The target was a deazaflavin-dependent oxidoreductase (nitroreductase family) from an unclassified Mycobacterium, possibly a single domain of it, with the sequence: MAGSKYWYTALLRHTGRRSGKSYATPLMAMRVRDGFLIALPYGTNVDWLRNVQVAGRASLQLRGQTYEVADPVIVDPATALPQLSATMRNAIRWLGVKNYLKLRRASTAITSAPGFPFDSA

The starting binder was a 119-residue nanobody (VHH): QVQLVESGGGLVQAGGSLRLSCAASGSISSILSQGWYRQAPGKQRELVATITSNGFIFYADSVKGRFTISRDNAKNTVYLQMNSLKPEDTAVYYCRHLIRYSDDVNDYWGQGTQVTVSS

The site comprised a helical stretch of the target from R50 to A55, the adjoining G56 and R57, strand and loop residues around D71 and from R104 to S107, and a loop bearing R17 and R18. The nanobody's CDR2 lay against the helix, CDR1 touched target D71, and CDR3 reached target R57 and R104 to S107. Residues are numbered sequentially along each chain, not by an antibody scheme. Every structure and outcome described here was computed, and none was measured. Each round mutated the baseline, the best binder up to that point, and was compared with it.

Round 1 combined N54M in CDR2 with R100K in CDR3. Binder N54 had grazed target P72 and V73, while R100 lay against target R104 despite their like charges. The variant ranked far lower and could not be placed with confidence. Lysine preserved the charge but not arginine's flat guanidinium group, although either mutation could have been responsible.

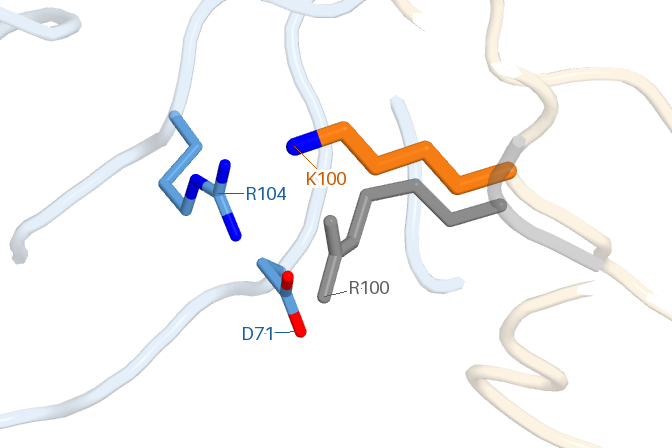
R100K overlaid on the earlier pose near target D71 and R104, with the old side chain gray, the new one orange and target residues blue. Throughout, dashed lines are the polar contacts of just the one model drawn; the description keeps to bonds found in a majority of the models.

In round 2, R100I alone replaced the arginine lying against target R104. This was predicted to be very harmful, and no reliable complex emerged. Removing a possible repulsion was evidently not enough, perhaps because short, branched isoleucine could not cover the same surface.

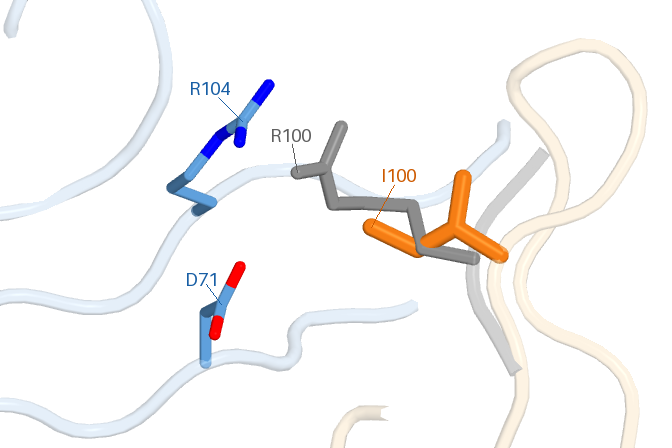
R100I overlaid on the earlier pose, with target D71 and R104.

Round 3 paired L32W in CDR1 with D104Y in CDR3. The leucine had rested on target D71, and the aspartate had only brushed target S107. The design ranked far worse, with an uncertain binding mode. Two bulky aromatic groups may have been hard to accommodate, but their effects could not be separated.

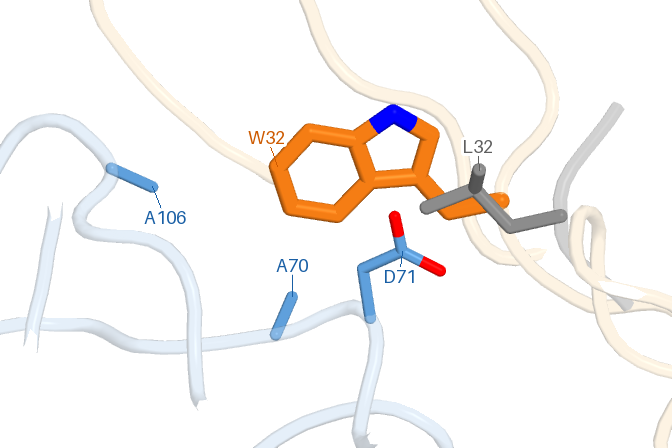
L32W beside target A70, D71 and A106.

Round 4 changed two CDR3 aspartates through D103M and D104N. Binder D103 had formed a backbone-to-backbone hydrogen bond with target S107, which D104 touched lightly. The pair ranked higher and became the baseline. M103 kept that bond and added packing against target R105, N104 remained peripheral, and binder R96 gained a hydrogen bond to the backbone of target V54. Methionine may have suited the aliphatic part of the arginine, though neither mutation was tested alone.

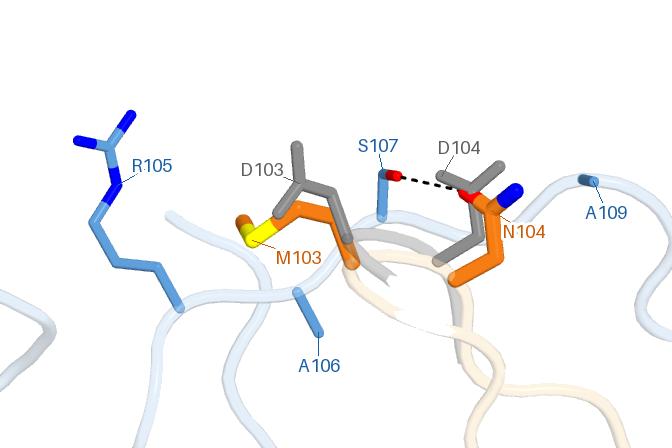
D103M and D104N with target R105, A106, S107 and A109.

Round 5 introduced S33N in CDR1, where serine had scarcely reached target V54. The mutation was predicted to be helpful and was carried forward. N33 hydrogen-bonded to the backbone of target Q53 and V54, while packing on Q53 passed from binder F56 to F58. The longer amide probably filled the gap and reached backbone groups at the end of the helix that serine could not.

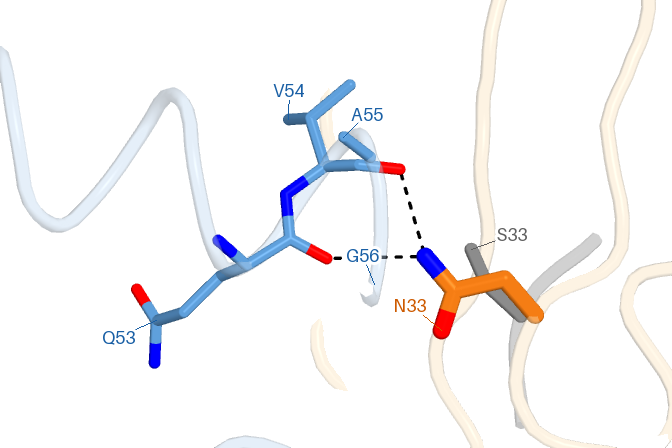
S33N beside target Q53, V54, A55 and G56.

In round 6, L32Y replaced the leucine resting on target D71. The ranking was essentially unchanged, so leucine stayed. Tyrosine covered target A70 as well as D71, and binder L98 reached target R57, but binder D61 lost its salt bridge to target R18 and binder R100 left target R104. Gains and losses may have cancelled.

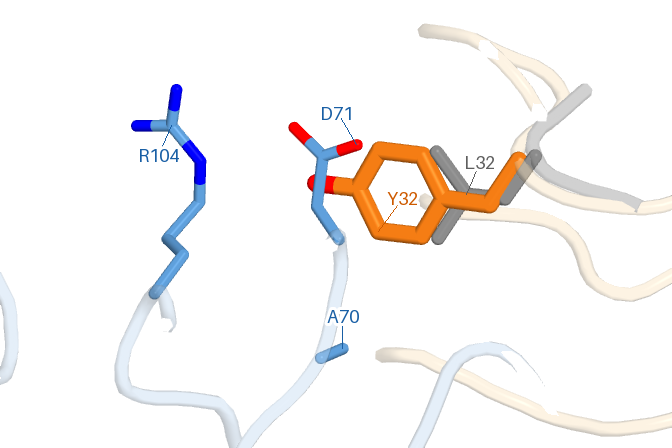
L32Y with target A70, D71 and R104.

Round 7 tested T52I in CDR2, at a threonine in marginal contact with target Q53. It was predicted to be harmless but no improvement, and was not kept. Isoleucine packed against Q53, and CDR3 gained backbone hydrogen bonds to target A109. However, binder R45, F58 and M103 lost packing on target F116, Q53 and R105, respectively, suggesting that contacts had merely been redistributed.

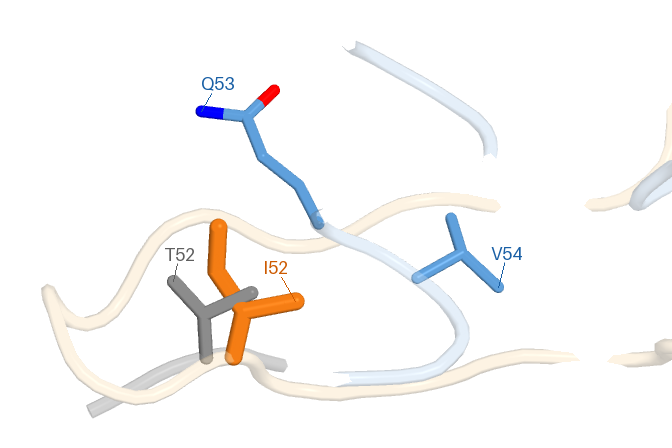
T52I next to target Q53 and V54.

Round 8 made N33G, removing the side chain bonded to the backbone of target Q53 and V54. The variant ranked much lower and had no dependable pose. Since serine had sufficed without those bonds, an empty space or a more flexible CDR1 probably contributed.

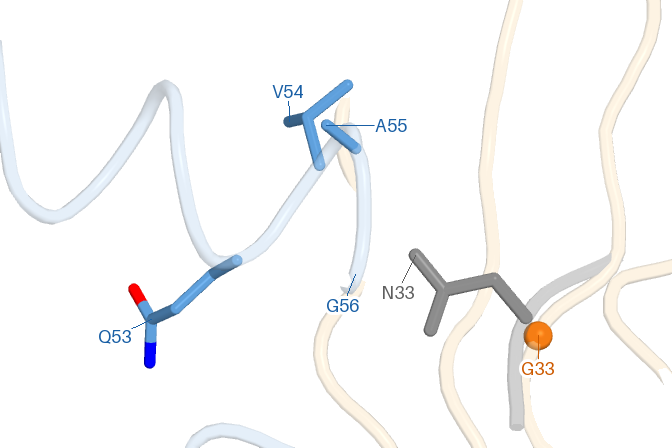
N33G overlaid on the earlier pose, with target Q53 to G56.

In round 9, M103D and N104D restored the original aspartates. M103 had packed on target R105 and bonded to the backbone of target S107, which N104 skimmed. The reversion ranked worse. The backbone bond survived but the R105 packing did not. In agreement with round 4, the neutral pair was favored even beside a target arginine, so opposite charge alone appeared a poor guide.

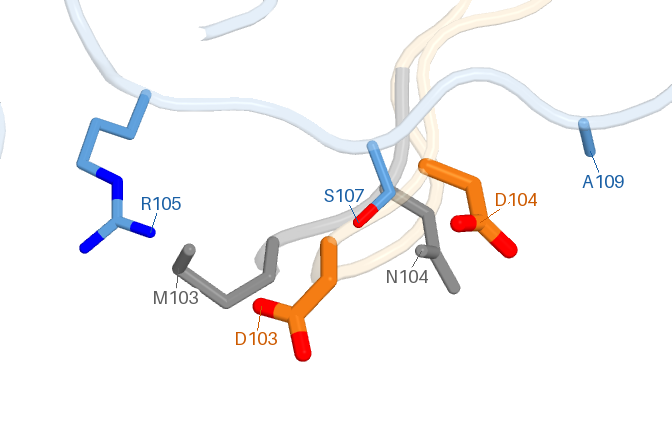
M103D and N104D with target R105, S107 and A109.

Round 10 combined N33V with F58H in CDR2. N33 had bonded to the backbone of target Q53 and V54, and F58 had packed on target R50, Q53 and V54. The design ranked about level with the baseline, which was retained. Valine made only glancing contacts, histidine lay against target R17 and V54, and binder F56 took up R50 and Q53. The N33 bonds were thus dispensable in this combination, possibly because valine still occupied the space while CDR2 compensated.

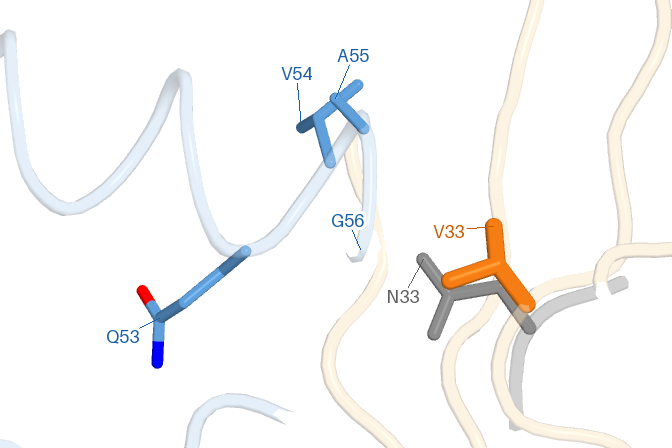
N33V beside target Q53 to G56.

Round 11 applied D107H to the CDR3 aspartate that formed a salt bridge with target R57. The prediction was that this would be very harmful, and the binder could not be positioned reliably. Histidine, bulkier and mostly neutral, presumably could not replace the carboxylate as the arginine's partner.

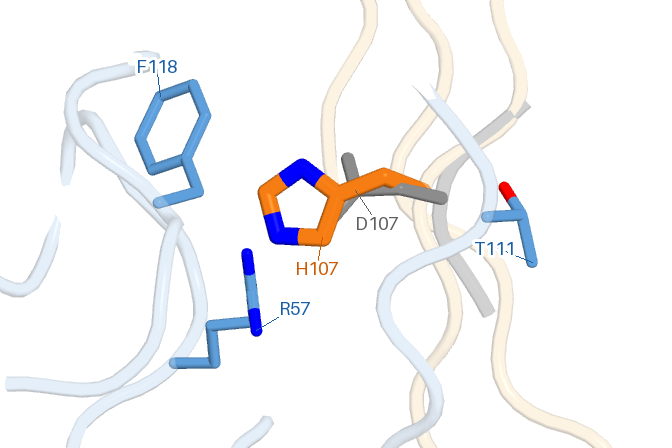
D107H overlaid on the earlier pose, with target R57, T111 and F118.

Round 12 brought N104K and N106D into CDR3, where the asparagines had made faint contact with target S107 and A109, respectively. The ranking hardly moved, and neither was adopted. K104 stayed peripheral, D106 packed on A109, and binder Y37 lost contact with target F118. Neither new charge formed a salt bridge, which may explain the indifference.

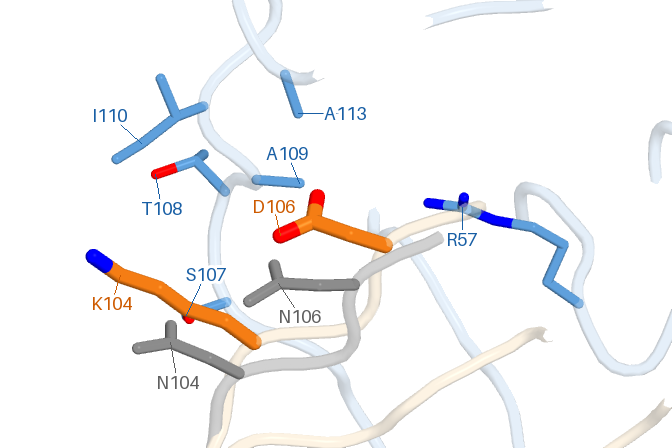
N104K and N106D among target R57, S107 to I110, and A113.

In round 13, D107E lengthened the acid paired with target R57 by one methylene group. This variant ranked lower. The salt bridge persisted, and binder L47 and L98 gained packing on target R17 and R57, but framework residues Y37 and R45 lost target F118 and F116. Charge alone seemed insufficient, and aspartate's shorter reach probably gave a better fit.

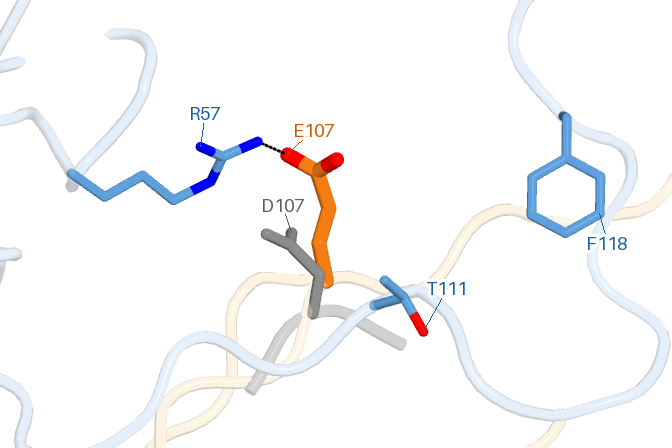
D107E with target R57, T111 and F118.

Round 14 joined N33L to D107Q, altering both the residue bonded to the backbone of target Q53 and V54 and the partner of target R57. It ranked far worse, without a credible pose. Loss of the negative charge would be consistent with round 11, but leucine may also have contributed.

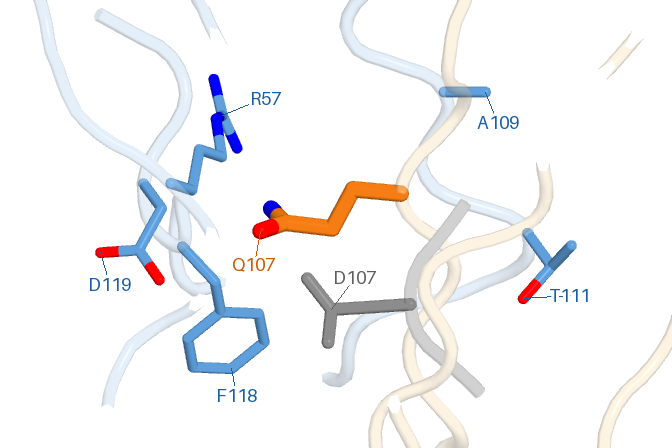
D107Q with target R57, A109, T111, F118 and D119.

Round 15 tried F58Y, adding a hydroxyl to the ring that lay on target R50, Q53 and V54. The mutation was predicted to be harmless, with no gain, and the baseline stood. Like histidine earlier, tyrosine contacted target R17 and V54, while binder L47 lost V54. The position appeared tolerant of different side chains that stayed against this valine.

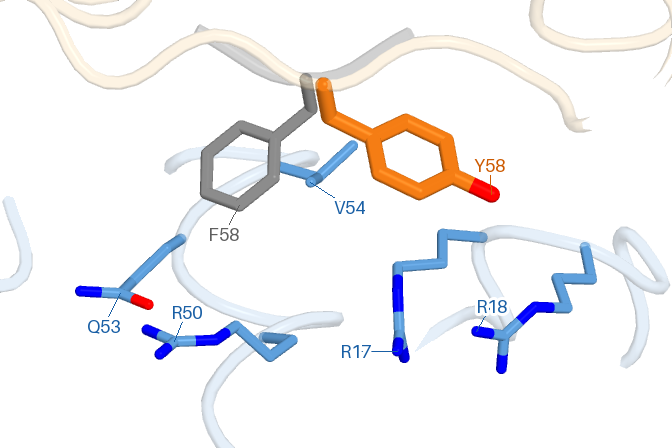
F58Y with target R17, R18, R50, Q53 and V54.

Round 16 coupled F58I with R100W. F58 had packed on target R50, Q53 and V54, and in this baseline R100 formed a salt bridge with target D71 while still lying against target R104. The design ranked better and became the baseline. The pose shifted, with W100 covering target A70, R104 and A106, and I58 holding Q53 and V54. Binder T52 and F56 gained contacts on the helix, whereas Y37, R45 and M103 lost target F118, F116 and R105. Tryptophan plausibly offered a broad, flat surface without charge repulsion, which would also fit the poor result with the smaller isoleucine in round 2. The benefit could not, however, be assigned to either mutation alone.

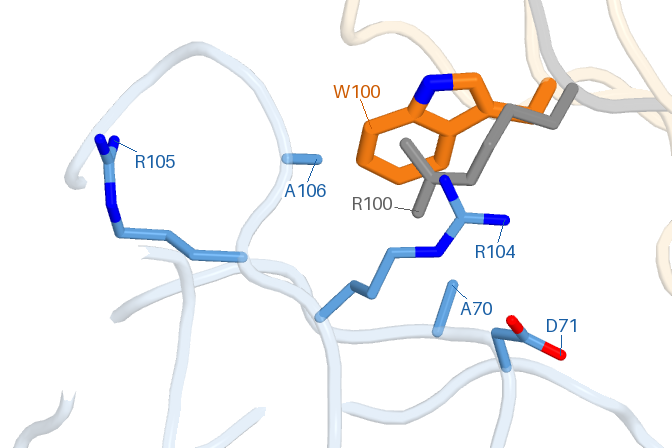
R100W with target A70, D71, R104, R105 and A106.

Round 17 combined S53R in CDR2 with M103L. Binder S53 had hydrogen-bonded to target D71, and M103 had packed on target S107 and bonded to its backbone. The ranking stayed much the same, so neither was retained. L103 preserved the backbone bond, and binder R45 gained contact with target F118. R53 formed a salt bridge with D71 but also approached target R104, where repulsion may have offset the attraction.

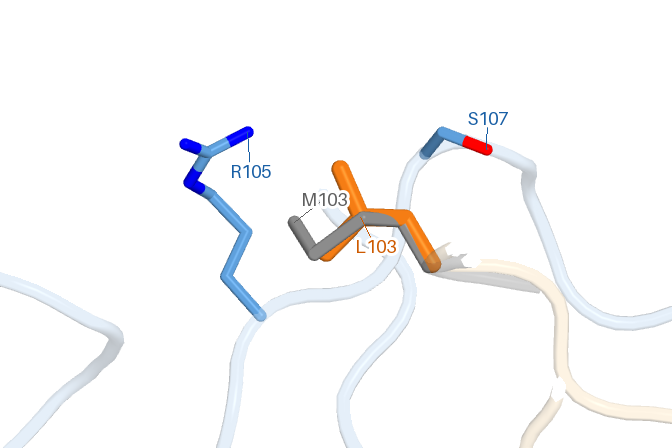
M103L near target R105 and S107, with the old binder overlaid on the new pose.

The best design overall was that of round 16, carrying S33N, F58I, R100W, D103M and D104N. It ranked far higher than the starting nanobody and had a confidently predicted interface. Its sequence was: QVQLVESGGGLVQAGGSLRLSCAASGSISSILNQGWYRQAPGKQRELVATITSNGFIIYADSVKGRFTISRDNAKNTVYLQMNSLKPEDTAVYYCRHLIWYSMNVNDYWGQGTQVTVSS

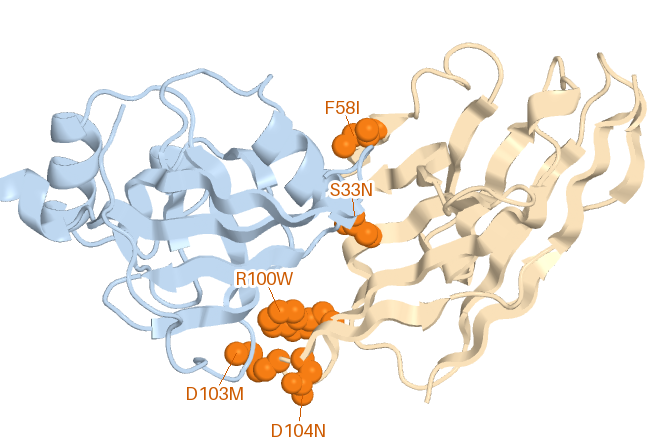
The final complex, with the target pale blue, the binder pale orange and side chains differing from the start as orange spheres.

Taken together, the predictions favored a binder anchored by aspartate at position 107 against target R57, and by asparagine at 33 and arginine at 96 bonded to the target backbone from Q53 to A55. They favored nonpolar cover of target Q53 and V54, with some latitude at binder position 58, and a large, flat side chain at 100 over target A70, R104 and A106, best represented by tryptophan together with I58. At binder positions 103 and 104, methionine and asparagine were preferred to two aspartates, with the backbone of 103 bonded to target S107. The changes to avoid were glycine at 33, isoleucine at 100, and any tested replacement of D107, even glutamate. Extra packing or an added salt bridge brought no predicted gain when it appeared to cost other contacts or to set like charges side by side.